Designing a minibinder against a bacterial MPN domain

An arginine stands out from a helix of the target, a bacterial MPN domain-containing protein. It offers a binder both a charged tip and a long hydrocarbon stem, and nearby lies the edge of a target β-sheet. Every structure and binding outcome described here is computed, not measured.

Target sequence: MVAEGPEVVSYGSDAISPEAAYACLRPVLDDRPTEEFWVLLLDGRHRVLGLAQVTVGTLTASLVHPREVFGPAIRLGAAGLIVAHNHPSGDPEPSTEDLEVTRRLLEVGKLVGIPLLDHLVMGDGSFVSLRRRMGF

Starting binder, 85 residues: LRPGQEVIVIVRKDGRPVFIYFPRLDENRTVVIEIKVPGDYEVEVFVGDPDKPRAKTSIKLPVAARVKLTLKGDKLTAEVTPLPQ

Here is the predicted structure of the unmutated complex.
């Protein structure tokens, strides 16, 4: 199955399921040669407000600071967020560092009132939902 | 405005935000973003005030592109370079 590179990212759609979130994130994360970290910003009905790129520079996903994730969410009035990053290797299996950053973002989300709803690790045509893997 | 200052770049399609970036200005008041989806967009830059853009411009991208945005006073200029295919 080949997802067409759509001329339009799916905005305003319900993105709460991992499969729906994956479809929204593929246009920005498919086939990237370097690791990128993105935030899918959601309103109170789980509709997509937009996709925000976190600048990772020389950082891995495990070193992303919560302020780089939640700053955008606060500024844009998001009610929740889903984060995603890619593994250029094509293997979506999460690292221990991916699990640690997820726990950290979950805790900060609780404190600021903007819950982290999922973390997708994106491979070549596949993904792992850390919500499903970790049970949150 | 000074080098390293964070700005908000909102890319809109048909009035709706589609991509958001939080880049930092370089010494030339320039930021660089990559837009991977072809399309016609309005690009807004916000400095400090999230409700009122400092400057905006329109771009037409027939292909995925690197977009270099330079802020000169209340004007925003965009230099578009196609991404390698």
């Amino acid at each position: 199955m080949v997802a067409e590179g759509p001329e339009v990212v799916s905005y305003g759609s319900d993105a709460i399921s991992p499969e729906a979130a994956y479809a929204c994130l593929r246009p920005v994360l498919d086939d990237r040669p370097t690791e990128e970290f993105w935030v899918l910003l959601l309103d109170g009905r789980h509709r997509v407000l937009g996709l925000a790129q976190v600048t990772v520079g020389t950082l891995t996903a495990s070193l992303v600071h919560p302020r780089e994730v939640f700053g955008p969410a606060i500024r844009l009035g998001a009610a929740g967020l889903i984060v995603a990053h890619n593994h250029p290797s094509g293997d979506p299996e999460p690292s221990t560092e991916d699990l640690e950053v997820t726990r950290r973002l979950l805790e900060v989300g609780k404190l600021v009132g903007i819950p982290l709803l999922d973390h997708l690790v994106m491979g070549d045509g596949s993904f792992v939902s850390l919500r499903r893997r970790m049970g949150f | 405005l000074r080098p390293g200052q964070e700005v908000i770049v909102i890319v809109r399609k048909d009035g709706r935000p589609v991509f958001i970036y939080f880049p930092r200005l370089d010494e030339n008041r320039t930021v660089v973003i990559e837009i991977k989806v072809p399309g016609d967009y309005e690009v807004e830059v916000f400095v400090g005030d999230p409700d009122k853009p400092r400057a905006k411009t329109s771009i037409k991208l027939p292909v995925a592109a690197r977009v270099k945005l330079t802020l000169k006073g209340d004007k925003l200029t965009a230099e578009v370079t196609p991404l390698p295919q």

In the starting model, the binder's second strand, including V18 to Y21, pairs with the target's sheet through backbone hydrogen bonds to target L51 and Q53. On one flank, binder E6, I8 and F22 meet that arginine, target R75. On the other, binder E34 and K36 meet target R32. Each trial mutates the running best, initially the starting binder, and is compared with it.

1. F19L is predicted to bind more weakly and is set aside. F19, on the binder's second strand, rests against target V28 and L51, whereas the leucine variant cannot be placed reliably on the target. Leucine is also hydrophobic, so the breadth of the aromatic ring probably matters.

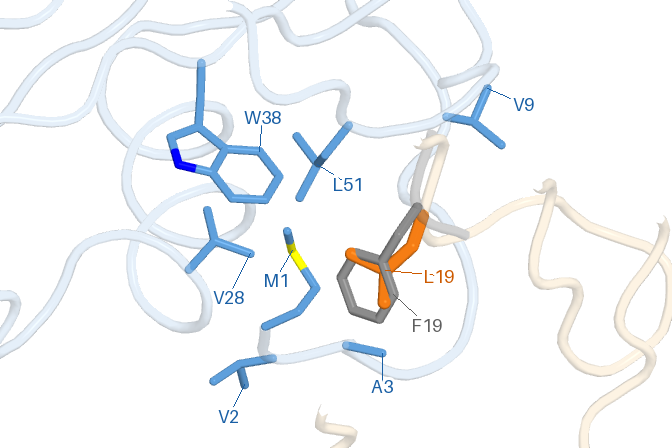
F19L, with the old side chain in gray, the new one in orange, and target residues including V28, W38 and L51 in blue. These views use one predicted model apiece and draw its polar contacts as dashes; the text counts only contacts that most of the models share.

2. With I20A, predicted affinity is lower, so isoleucine stays. Binder I20 hydrogen-bonds through its backbone to target L51 and Q53 and nestles against target G50, A52 and L76. The variant has no dependable binding geometry; alanine presumably leaves this nonpolar patch underfilled.

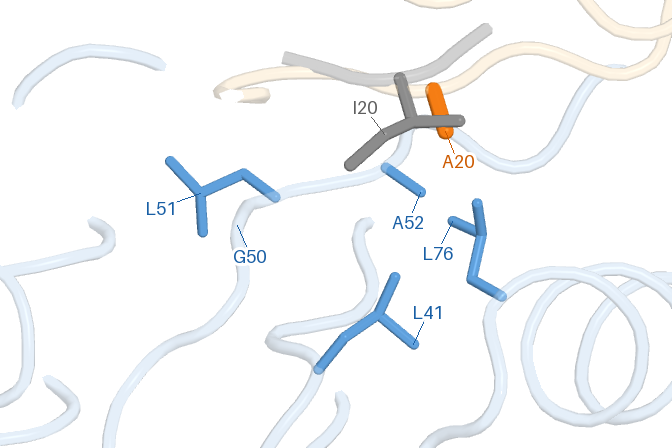
I20A with target L41, G50, L51, A52 and L76.

3. Y21T/F22W is predicted to destabilize the complex, and neither mutation is kept. Binder Y21 ends the pairing strand against target W38 and Q53, while F22, in the following loop, covers target P72 and R75. One ring is removed and the other enlarged, but with the variant's placement uncertain, neither change can be singled out.

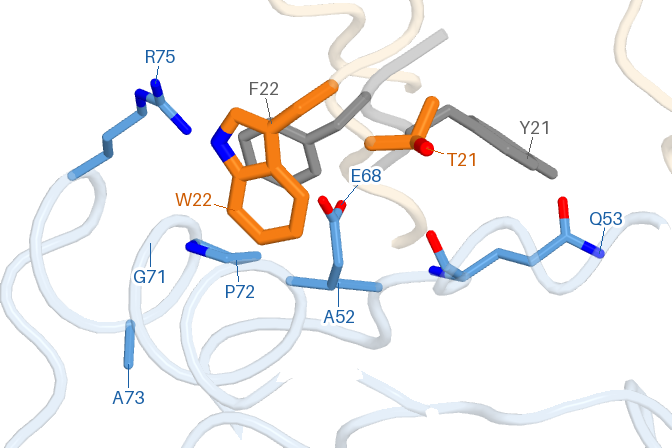
Y21T/F22W laid onto the earlier design's pose, with target Q53, E68, P72 and R75.

4. The modelled interface deteriorates with I20E, which is dropped. No trustworthy arrangement replaces isoleucine's contacts with target G50, A52 and L76. A likely reason is the cost of stripping water from a carboxylate in nonpolar surroundings.

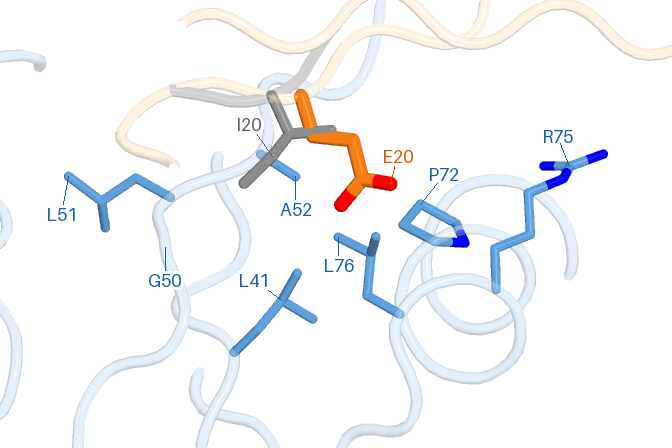
I20E laid onto the earlier design's pose, with target G50, A52, R75 and L76.

5. F22L lowers predicted affinity, leaving the starting binder as the running best. The phenylalanine lies against target P72 and R75, and the leucine's contacts cannot be assigned. In this version of the binder, a flat ring may suit those residues better than a branched chain.

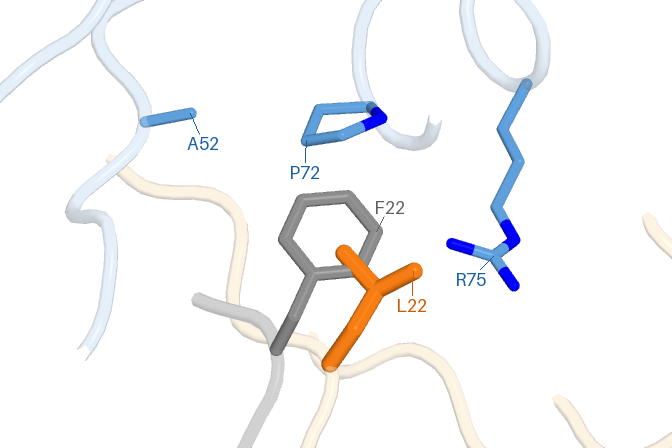
F22L laid onto the earlier design's pose, with target A52, P72 and R75.

6. K36R is predicted to bind more tightly and becomes the running best. This binder loop residue keeps its hydrogen bond to the backbone of target V28 and still leans on target R32, despite their like charges. It loses packing against V28 but gains a salt bridge to target E36, plausibly the source of the benefit. Elsewhere, binder E34 no longer sits close to the like-charged target E36, and binder E6 loses its salt bridge to target R75.

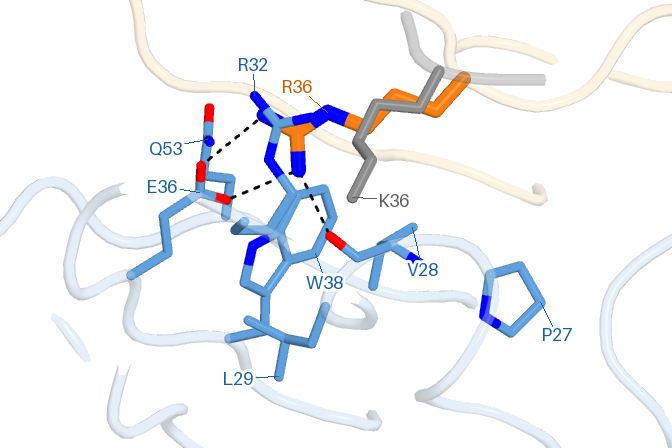
K36R with target V28, R32, E36 and W38.

7. F19V is predicted to destabilize the complex greatly and is discarded. The ring that covers target V28 and L51 is gone, and no clear bound arrangement emerges. Valine is shorter than leucine and probably reaches even less of that surface.

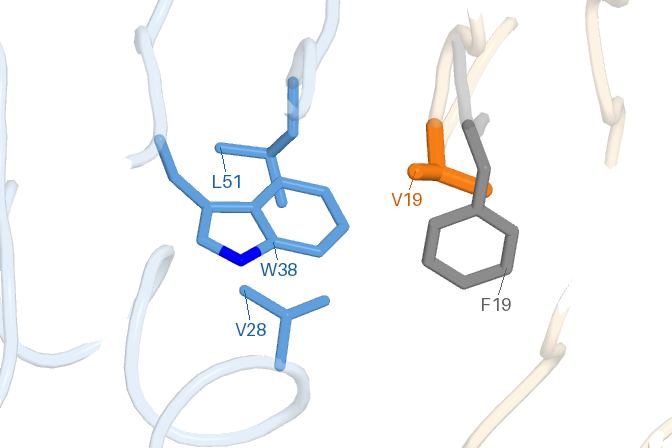
F19V with target V28, W38 and L51.

8. For I20V, predicted affinity is lower, and the running best stands. Valine retains the backbone pairing with target L51 and the contact with L76, but loses the packing against G50 and A52 and the hydrogen bonding to Q53. Removing a single methylene group thus appears to loosen the strand pairing as well.

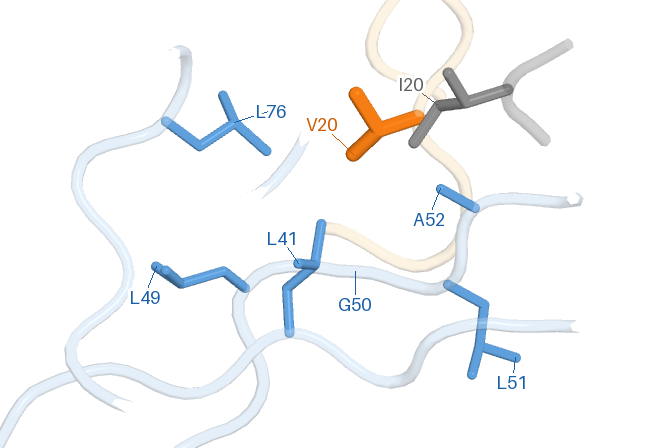
I20V with target G50, L51, A52 and L76.

9. R36N is predicted to bind more weakly, so arginine remains. Asparagine still touches target R32 but, being short and neutral, gives up the hydrogen bond to target V28 and the salt bridge to target E36. Binder E6 regains its bridge to target R75 and binder F19 picks up target W38, apparently without making up the loss.

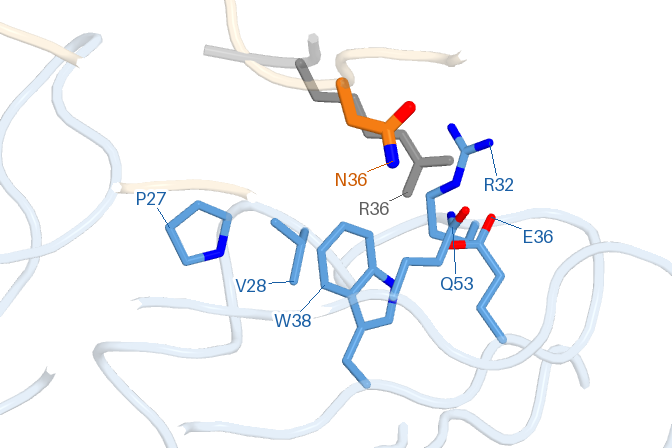
R36N with target V28, R32, E36 and W38.

10. With V18Y the modelled interface deteriorates sharply, and the mutation is rejected. Binder V18 contributes through its backbone, which hydrogen-bonds to target L51. The tyrosine variant finds no convincing position, perhaps because a bulky ring crowds the place where the strands meet.

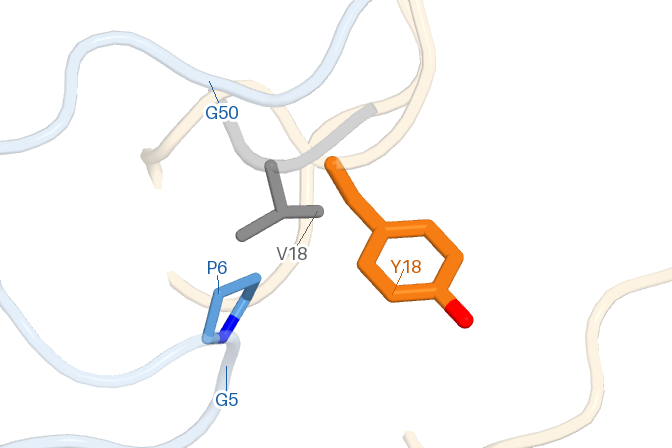
V18Y laid onto the earlier design's pose, with target G5, P6 and G50.

11. V18A is predicted to stabilize the complex and is carried forward. Alanine makes the same backbone hydrogen bond to target L51, so the contacts do not explain the gain. Taken with the tyrosine result, it suggests that room here is limited.

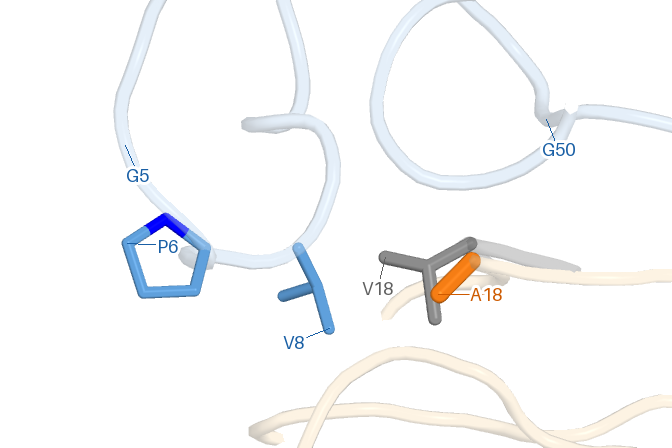
V18A with target G5, P6, V8 and G50.

12. F19V, now beside A18, is predicted to bind far more weakly and is again dropped. In the running best, F19 touches target V8 as well as V28 and L51, while the valine variant has no reliable placement. Shrinking the neighbouring residue does not seem to make the ring dispensable.

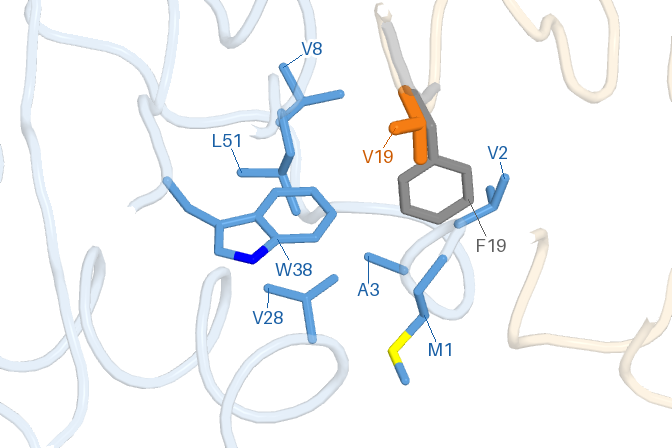
F19V with target V8, V28, W38 and L51.

13. P17D gives a much lower predicted affinity, so proline is retained. Either residue, on the binder's second strand, only grazes target L49 and G50, and the contacts leave the loss unexplained. Proline may help set the strand's shape, or a charge may be unwelcome beside the target's leucine.

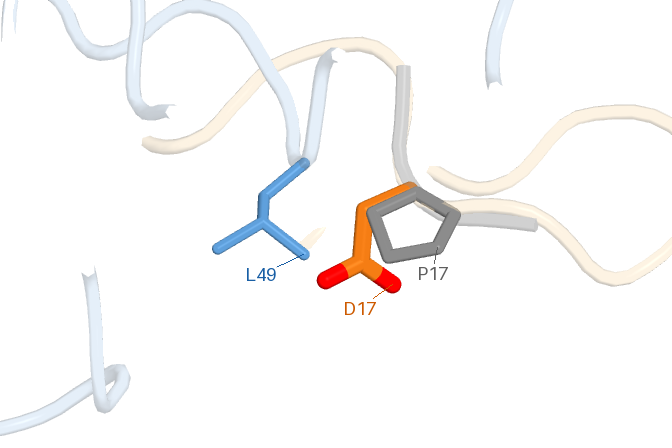
P17D with target L49.

14. With F46Y the modelled interface improves, giving a new running best. On the binder's fourth strand, phenylalanine has no consistent contact with the target, whereas tyrosine just brushes target R75. The added hydroxyl may suit the arginine's polar surroundings, though so faint a contact is thin evidence.

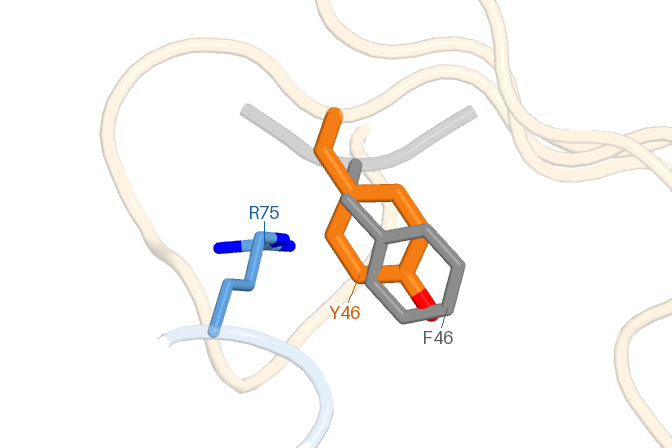
F46Y with target R75.

15. A18K/Y21T is predicted to destabilize the complex severely, and both mutations are discarded. Binder A18 pairs with target L51 and binder Y21 lies against target W38 and Q53; the variant's contacts are uncertain. Lysine may crowd position 18, and threonine may cover less than tyrosine does, but their effects cannot be separated.

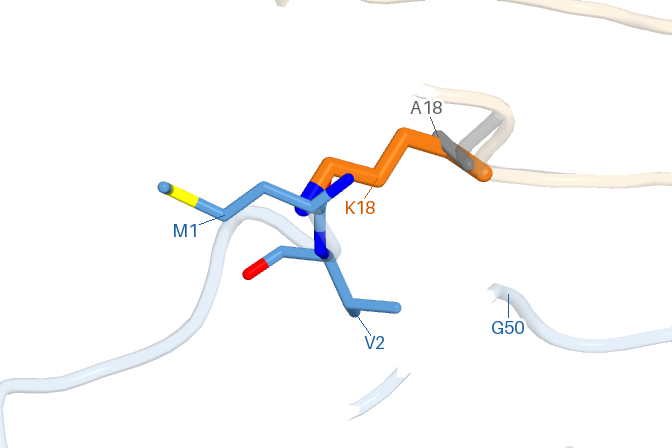
A18K laid onto the earlier design's pose, with target M1, V2 and G50.

16. I20L leaves predicted affinity about the same and is not adopted. Leucine preserves the backbone bonds to target L51 and Q53 and the packing against A52 and L76, though not G50. Binder P17 also settles against target L76, and binder Y46 against target R75. Across the variants at position 20, hydrophobic bulk seems to matter more than exact branching.

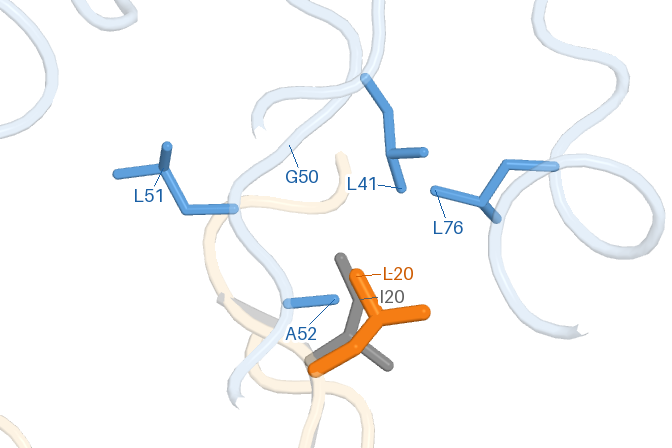
I20L with target G50, L51, A52 and L76.

17. I8M is predicted to bind more tightly and joins the running best. From the binder's first strand, both side chains lie against target R75, so no new partner accounts for the gain. Flexible, unbranched methionine may simply follow the arginine's stem more closely.

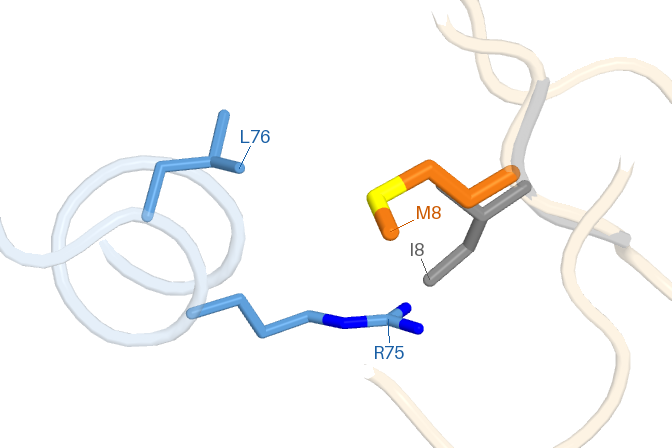
I8M with target R75 and L76.

18. With F22L/V37I, predicted affinity is essentially unchanged, and the running best stays. The binder shifts on the target: L22 keeps target P72 but trades R75 for E68, and loop residue I37 presses on target P27, which valine only skims. Binder P17 gains target L76, while binder Y21 loses target W38. The contrast with F22L alone in trial 5 could reflect V37I or the mutations adopted since.

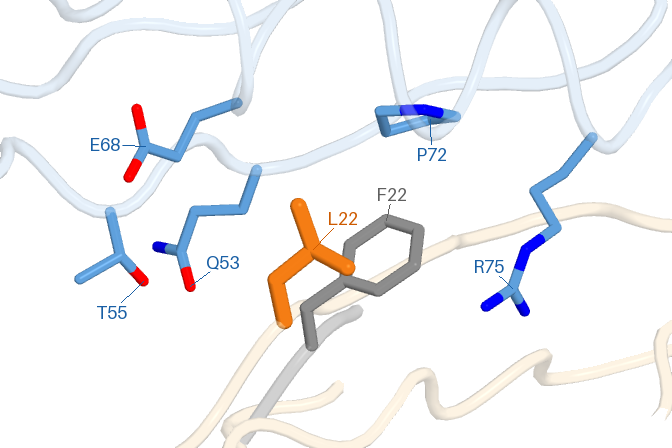
F22L with target E68, P72 and R75.

19. F22M/K75R raises predicted affinity, and both mutations are kept. M22 holds on to target P72 but leaves target R75, which binder P50 now contacts. Binder M8 also reaches target P72, and binder P17 meets target L76. The binder's own position 75, on its seventh strand, has no lasting target contact as lysine or arginine. Repacking around the target helix is a plausible cause, but neither mutation is tested alone.

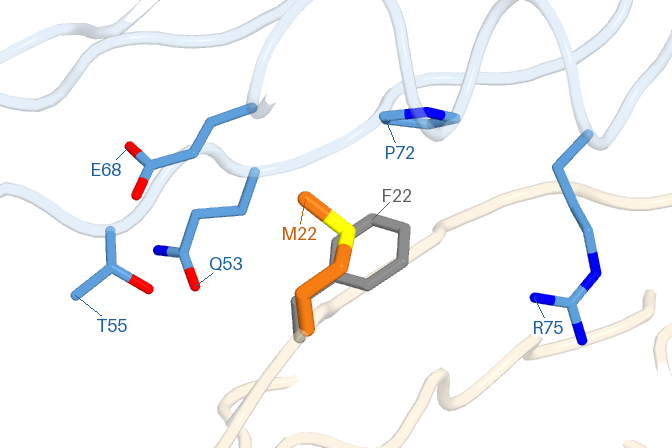
F22M with target E68, P72 and R75.

The best design overall comes from trial 19 and carries I8M/V18A/F22M/K36R/F46Y/K75R. It is predicted to bind far more tightly than the starting binder, and its interface is modelled with confidence.

Final sequence: LRPGQEVMVIVRKDGRPAFIYMPRLDENRTVVIEIRVPGDYEVEVYVGDPDKPRAKTSIKLPVAARVKLTLKGDRLTAEVTPLPQ

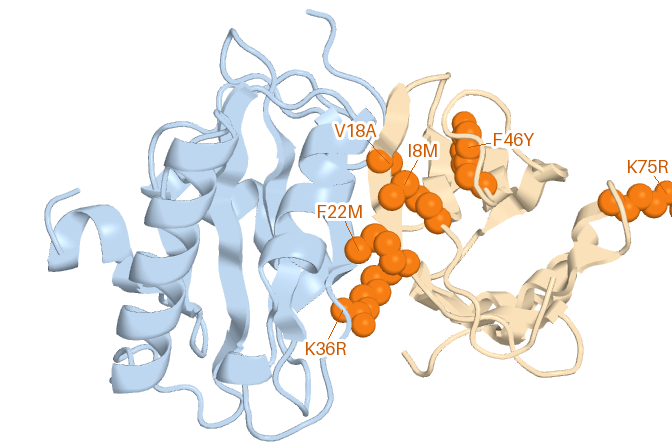
The whole final complex, with the target in pale blue, the binder in pale orange, and side chains that differ from the start as orange spheres.

The predictions favor a binder strand that pairs with the backbone of target L51 and Q53, with side chains sized to fit. They prefer proline to aspartate at binder position 17, a small residue at 18, and phenylalanine at 19 to cover target V28 and L51. Position 20 suits isoleucine or leucine against target A52 and L76. Binder Y21 rests on target Q53, although it is never varied alone.

On one flank, the models favor arginine at binder position 36, which reaches target E36 and the backbone of target V28, while binder E34 forms a salt bridge with target R32. On the other, they favor surrounding target P72 and R75 with methionine at 8 and tyrosine at 46, alongside binder P50 and M22, the latter supported only together with K75R. The changes to avoid, by these predictions, lie chiefly on the pairing strand: a negative charge at 17 or 20, bulk at 18, and smaller side chains at 19 or 20. A short, neutral residue at binder position 36 is also disfavored.